Researcher: The target is a DUF6985 domain-containing protein, possibly just one domain of it: MKKKNSQNTISYVVEDEGIAVDIILPRFGQQPIPVIYLESFEYNKQMKDAIDFITSHQIELYNIINNEMTTYISQVYNQDGNKALSQISLTKIYILLDEKDEYGLMFAWSGDSEHGIGIKMKNMSIVKIGAAEIAFL

The starting design is a 71-residue minibinder: MITPSPEQRAVIESHIEAIENRDRLSPGELDEIIKRLRRLYRYYGPRATNPEDKALLDRAERALRRFEAEQ

Backbone model:
């Protein structure tokens, strides 16, 4: 279900996973990225703070993620991780309720379109990388 | 097509079995497993296209519905 009020300064949709807000993170691309407050149906300060954190740190975050992604692809798929980076796009972000400062990033990759790539972060540290579900578990 | 990895299929099966044998779990352990299975079902359920994945996710749905009915 999508709710939009053109006179409201807050625009969000209600999805089965939780409230979603679209943002643009120029470091990751020009396409809008849905940020989902996982299993929350009330917009609040926690979601705003998480979005602000990700937005304000996106340059450093991009570098950390690309380094880990290169290593992951080289080790798990035995492919040139640097070449693969151009084939990877951020498609979704999850703000996780259970742990303070945790969020997940979900990527599509043409090299493995069936499983994708997911990264769980805590602040600026990578907690885990794997298939797409890592972003929300 | 988005499908569960072999590792994730095993996790989904393990969570279903744990819910079906819940006497072995503390309330906190059960809550965590239900939360994880609910997330997996929500993500993969709409995307399942092959019969094996559909059967697994149908089984996950039944386990979740039974849990909810018992609450």

How does it sit?

Modeller: Mostly along its second helix. There, binder Arg36, Arg39, Leu40 and Tyr43 cover a hydrophobic patch formed by target Leu38, Met106, Phe136 and Leu137. Binder Lys35, Arg39 and Arg42 pair with nearby acidic residues, while Gln8 and Tyr44 hydrogen-bond to target Glu133. The binder's N-terminal loop lies along target Glu114 and His115. All structures and binding effects here are computed, and however believable, none is measured.

Researcher: What does L40I+Y43D do? Binder Leu40 rests on target Glu133, Phe136 and Leu137, and Tyr43 on target Met106 and Phe136.

Modeller: The calculation strongly disfavors it and yields no reliable pose. Replacing an aromatic ring with a carboxylate on a hydrophobic patch is probably costly, though isoleucine may share the blame.

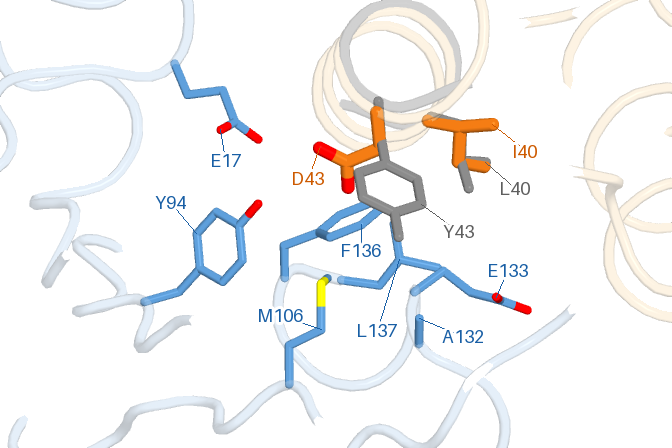
L40I+Y43D laid onto the starting pose near target Met106, Phe136 and Leu137, with old side chains gray, new ones orange and target residues blue. In every panel, a dashed line is a polar contact in that particular model; the discussion ignores those that don't recur across predictions.

Researcher: And Q8E+R39Q? Binder Gln8 hydrogen-bonds to target Glu133. Arg39 lies against target Leu38, Glu39 and Phe136, forms salt bridges with Glu39 and Asp98, and hydrogen-bonds to the Phe136 backbone.

Modeller: This underperforms badly in silico, with no dependable placement. Glutamine cannot form salt bridges, and the new glutamate would face target Glu133, so either substitution could hurt.

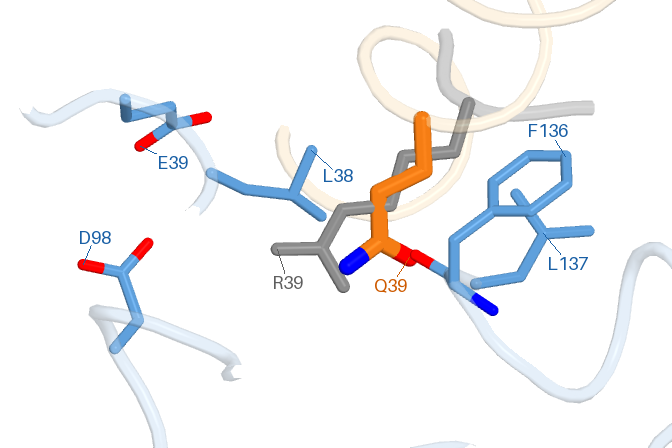
R39Q near target Leu38, Glu39, Asp98 and Phe136.

Researcher: R39L+Y44K changes that same arginine, plus binder Tyr44, which hydrogen-bonds to target Glu133.

Modeller: A weaker binder is expected, and the pose is uncertain. Leucine lacks arginine's charge and lysine lacks tyrosine's ring, but their effects can't be separated.

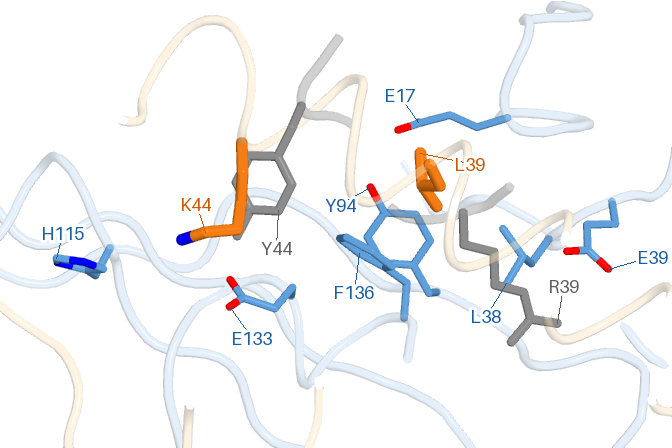
R39L+Y44K near target Glu39, Glu133 and Phe136.

Researcher: What about L40V+A48V? Binder Leu40 touches target Glu133, Phe136 and Leu137, while Ala48, in a loop, has no lasting contact.

Modeller: The pair is strongly favored by the calculation and becomes the parent, the design that further steps build on. Val40 touches only target Leu137, Val48 makes no steady contact, and binder Gln8 loses its hydrogen bond. The contacts don't explain the gain, and this step alone can't assign it to either valine.

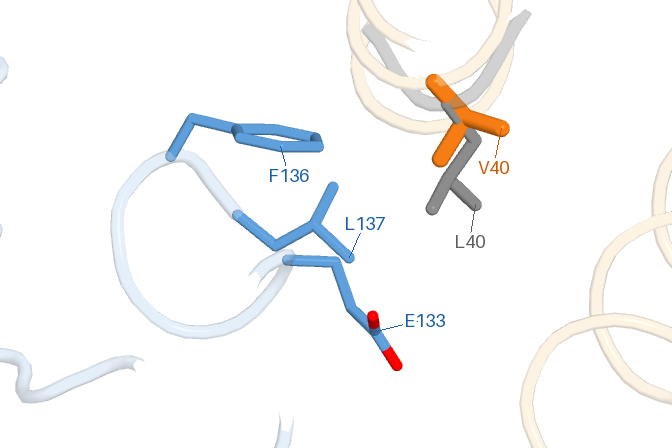
L40V beside target Glu133, Phe136 and Leu137.

Researcher: Next is I2L. Binder Ile2, in the N-terminal loop, only grazes target Ser113 and Glu114.

Modeller: It outperforms the parent in silico and is carried forward. Leu2 settles against target His115 and Ala132, and binder Tyr44 gains packing on target Glu133 and Phe136, although Arg39 loses its backbone hydrogen bond. Leucine branches farther from the main chain, which may let it reach a surface that isoleucine misses.

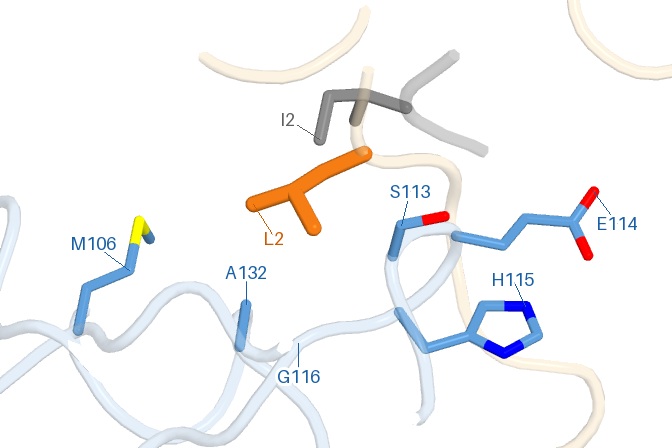
I2L near target Glu114, His115 and Ala132.

Researcher: How does V40L fare? Binder Val40 touches just target Leu137.

Modeller: It is computed to be highly unfavorable. Leucine adds contact with target Phe136, and the Gln8 and Arg39 hydrogen bonds return. However, binder Leu2 leaves target Ala132, and both Ser5's hydrogen bond to target Glu133 and Tyr44's packing on it disappear. The larger side chain may keep these other parts from seating. It also suggests that Val40 contributes to the earlier gain.

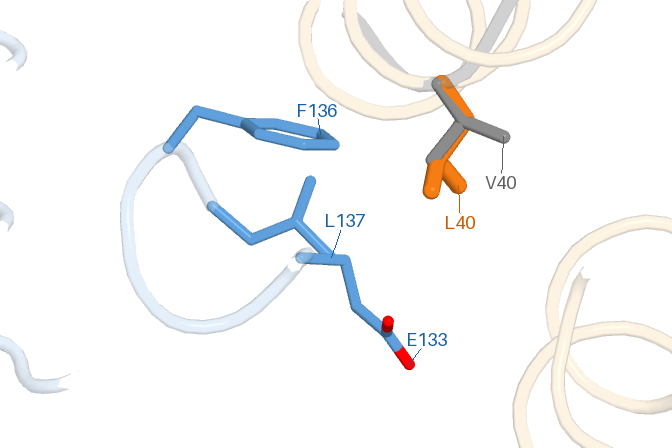
V40L beside target Glu133, Phe136 and Leu137.

Researcher: And M1Q+R36K? Binder Met1 brushes target Ser113 and Glu114, and Arg36 leans on target Leu137.

Modeller: This is expected to be a stronger binder, so it becomes the parent. Gln1 stays peripheral, Lys36 keeps the Leu137 contact, and binder Ser5 gains packing on target His115. Lys36 also sits near the like-charged target Lys120, so the reason for the gain is unclear, as is each substitution's share.

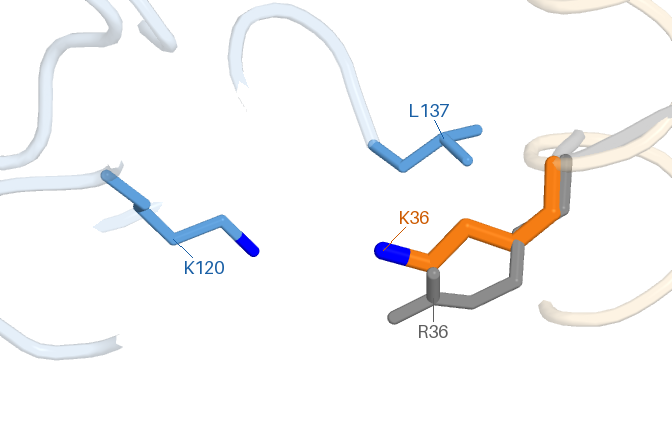
R36K near target Lys120 and Leu137.

Researcher: In S5T+Y44F, both old residues hydrogen-bond to target Glu133. Binder Ser5 also touches target His115, and Tyr44 lies against target Glu133 and Phe136.

Modeller: The calculation disfavors it. Both new residues keep the packing, but neither bonds to Glu133: phenylalanine has no hydroxyl, and threonine's no longer engages. Leaving that carboxylate without these donors probably accounts for the loss.

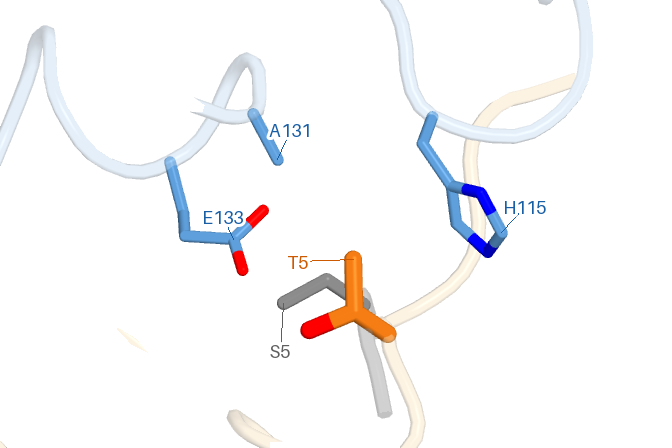
S5T near target His115, Ala131 and Glu133.

Researcher: What happens with V40L+E52A? Binder Val40 sits on target Leu137, and Glu52, in the third helix, has no regular contact.

Modeller: It underperforms the parent by a wide margin in silico. Leu40 spreads over target Glu133, Phe136 and Leu137, and Ala52 stays off the interface. Binder Arg47 gains a salt bridge to target Glu17, but Thr3 and Ser5 each lose a hydrogen bond. As with V40L alone, extra bulk seems to unsettle the N-terminal loop.

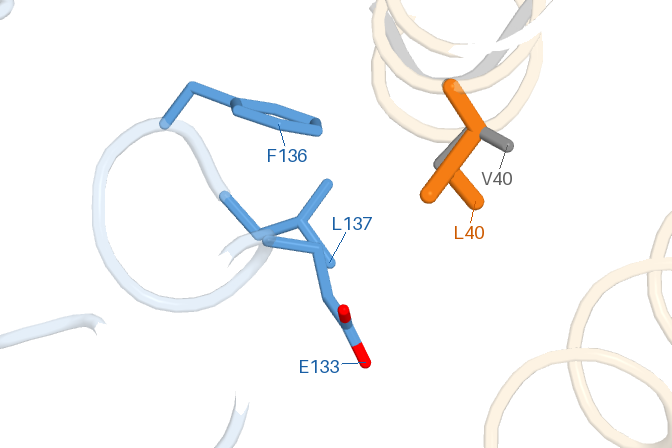
V40L with target Glu133, Phe136 and Leu137.

Researcher: E32T+R59E alters the binder's second and third helices, at positions with no steady target contact.

Modeller: The prediction is essentially unchanged, and the parent stays. Neither new residue engages the target. Binder Arg42 gains some packing while Tyr43 and Tyr44 lose some, with no apparent net effect.

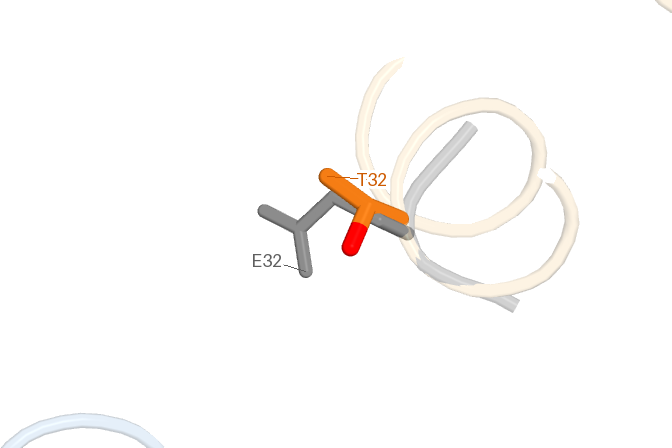
E32T, with no target residue close enough to draw.

Researcher: What about S5R? Binder Ser5 touches target His115 and hydrogen-bonds to target Glu133.

Modeller: That is computed to be unfavorable. Arg5 keeps the His115 contact, forms a salt bridge with target Asp112 and hydrogen-bonds to target Tyr77. But the Glu133 bond goes, binder Leu2 slips off His115, and Thr3 loses a hydrogen bond to target Glu114. The new partners apparently don't repay the rearranged loop.

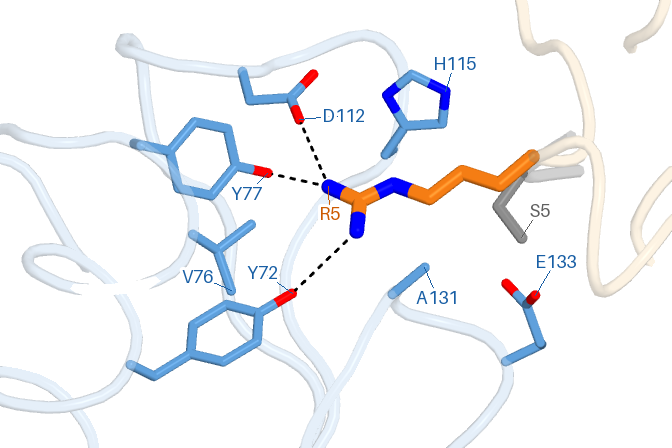
S5R near target Tyr77, Asp112, His115 and Glu133.

Researcher: And E70Q? Binder Glu70, near the C-terminus, makes no lasting contact.

Modeller: The calculation is about neutral, so the parent is kept. Gln70 is also away from the target, where losing a charge seems to matter little.

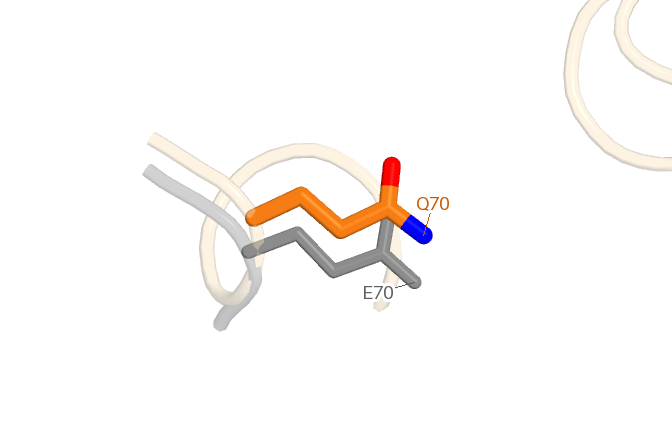
E70Q, with no target residue within drawing range.

Researcher: R39Q+V40M changes binder Arg39, which bridges target Glu39 and Asp98, and Val40, on target Leu137.

Modeller: A much weaker binder is expected, with no trustworthy pose. The variant removes the charge at 39 and lengthens the side chain at 40, and either could be responsible.

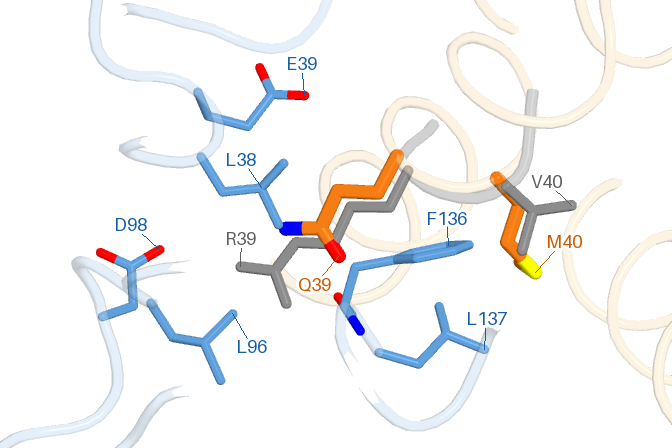
R39Q+V40M near target Glu39, Asp98, Phe136 and Leu137.

Researcher: How about L2I+Q8M? Binder Leu2 rests on target His115 and Ala132, and Gln8, in the first helix, on target Glu133.

Modeller: It is disfavored by the calculation. Met8 still touches Glu133, but Ile2 merely skims target Ser113 and Glu114, and binder Thr3 and Ser5 lose hydrogen bonds. That mirrors I2L and suggests leucine anchors the loop, though methionine may contribute to the loss.

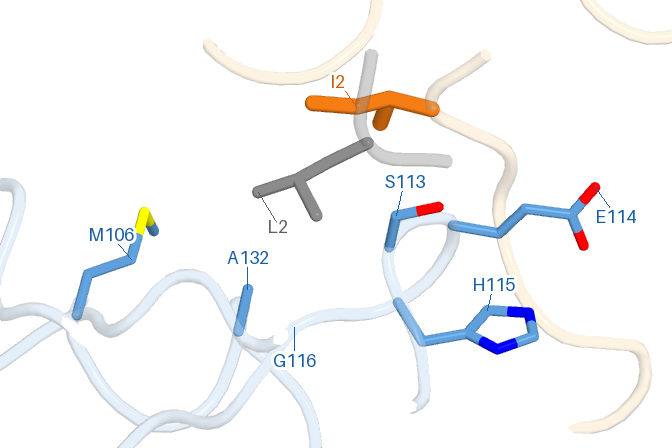
L2I near target Glu114, His115 and Ala132.

Researcher: Then V11T. Binder Val11, also in the first helix, has no consistent target contact.

Modeller: It performs about level with the parent in silico and isn't adopted. Thr11 doesn't engage the target either, and its similar shape probably makes it an easy swap.

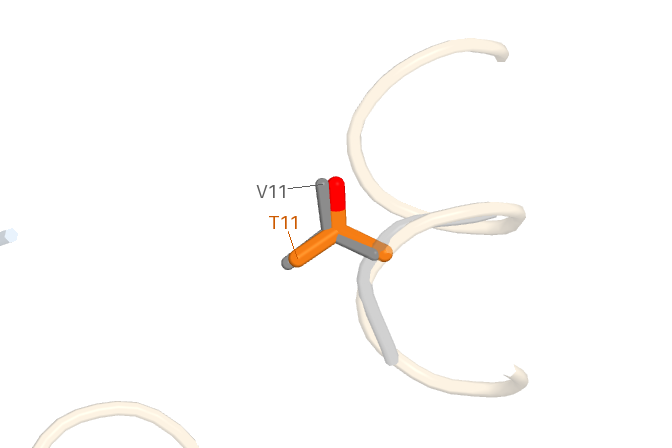
V11T, with no target residue near enough to show.

Researcher: L2E+R39P replaces binder Leu2, on target His115 and Ala132, and Arg39, with its packing and salt bridges.

Modeller: This is computed to be very unfavorable, and no convincing pose emerges. Glutamate puts charge where leucine packs, while proline removes the salt bridges and is likely to distort the helix.

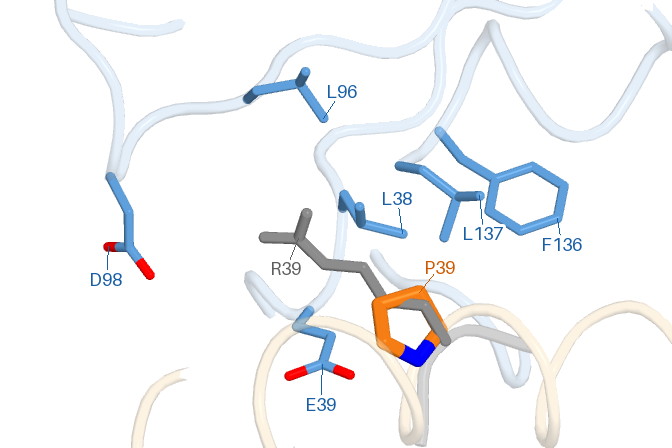
R39P near target Leu38, Glu39, Asp98 and Phe136.

Researcher: What does Y43K do? Binder Tyr43 lies against target Glu17, Met106 and Phe136.

Modeller: It underperforms in silico. Lys43 keeps Phe136, forms a salt bridge with Glu17 and hydrogen-bonds to target Tyr94, but it loses Met106 and approaches the positive target Lys92. A broad ring probably covers this spot better than a thin, charged chain.

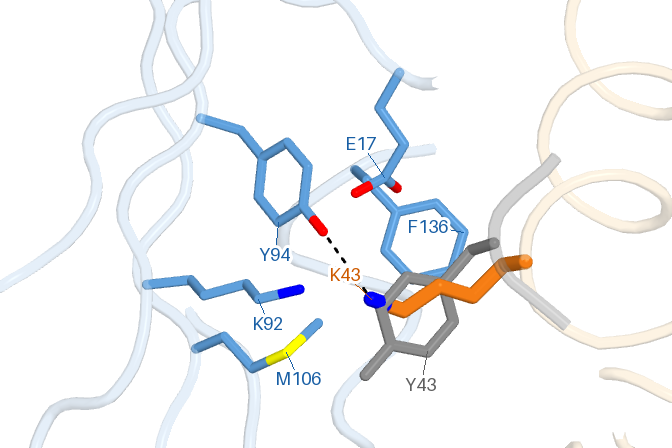
Y43K among target Glu17, Lys92, Tyr94, Met106 and Phe136.

Researcher: And Q8H+R39L? Binder Gln8 touches target Glu133, while Arg39 packs on target Leu38 and Phe136 and pairs with Glu39 and Asp98.

Modeller: The calculation strongly disfavors it, and the binder adopts a different pose. His8 hydrogen-bonds to Glu133 and touches target His115 and Ala131. Leu39 meets target Glu17, Leu38 and Phe136. The missing salt bridges may be what lets the binder move, though histidine's role isn't isolated.

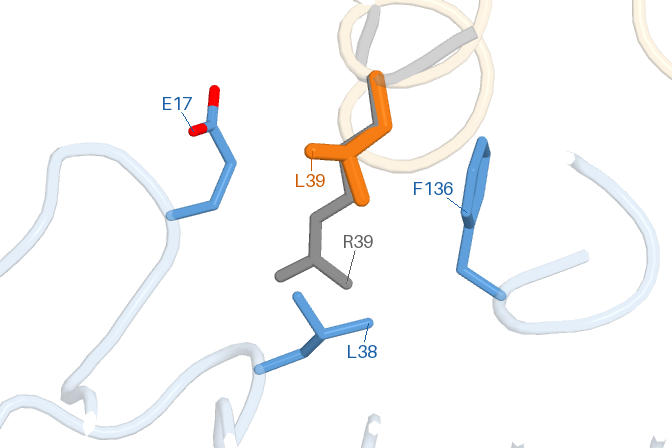
R39L near target Glu17, Leu38 and Phe136, with the old binder laid onto the new pose.

Researcher: What about P6L+R9T? In the binder's first helix, Pro6 just brushes target His115, and Arg9 target Glu114.

Modeller: Weaker binding is expected. Neither new residue holds a contact, and binder Ser5 loses its packing on His115. Proline may help set the start of the helix, and arginine may offer a loose attraction to Glu114, but the contacts say little.

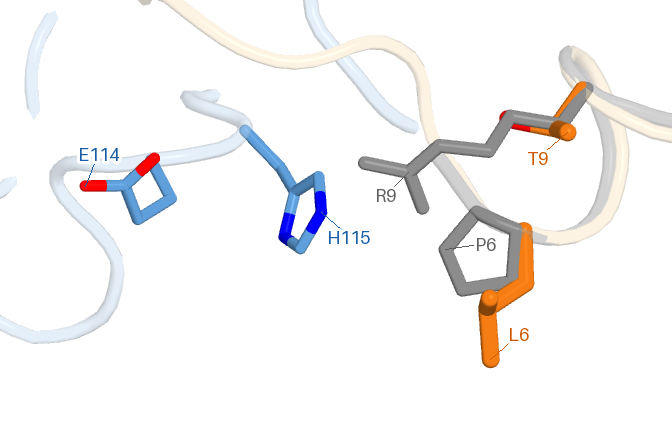
P6L+R9T near target Glu114 and His115.

Researcher: Which design comes out best overall?

Modeller: The one carrying M1Q+I2L+R36K+L40V+A48V: QLTPSPEQRAVIESHIEAIENRDRLSPGELDEIIKKLRRVYRYYGPRVTNPEDKALLDRAERALRRFEAEQ

It is expected to be a much stronger binder than the start, and its interface is predicted with confidence.

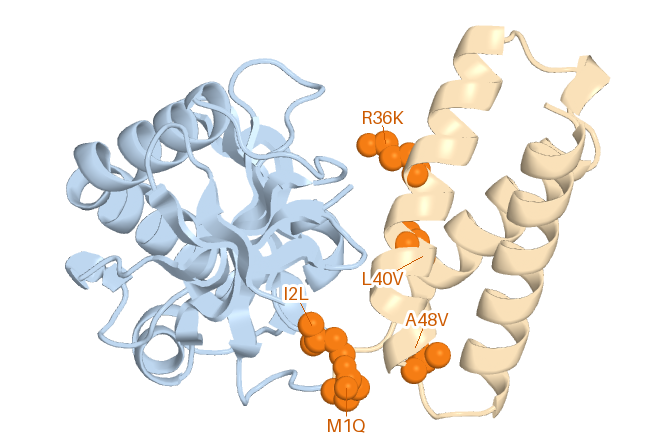
The whole final complex, with the target pale blue, the binder pale orange and the side chains that differ from the start as orange spheres.

Researcher: So what does this target want from a binder?

Modeller: The predictions favor a helix that covers target Met106, Phe136 and Leu137 and offers positive charge to the acidic residues alongside. Binder Arg39 does both jobs, supported by salt bridges from Lys35 and Arg42. Every variant replacing it is disfavored, although each carries a second substitution. Position 40 prefers compact valine to leucine, and position 43 prefers tyrosine's ring to lysine.

They also favor a well-seated N-terminal loop, with binder Leu2 on target His115 and Ala132, and Thr3 bonded to target Glu114. Binder Ser5 and Tyr44 supply hydroxyls to target Glu133, and losing those bonds together is computed to be unfavorable. The changes tried away from the interface at binder positions 11, 32, 59 and 70 make little difference.

The predictions argue against removing the charge at 39, adding bulk at 40, or putting charged side chains at 5 or 43. A new salt bridge or extra packing is not favored here when it displaces contacts that already fit together.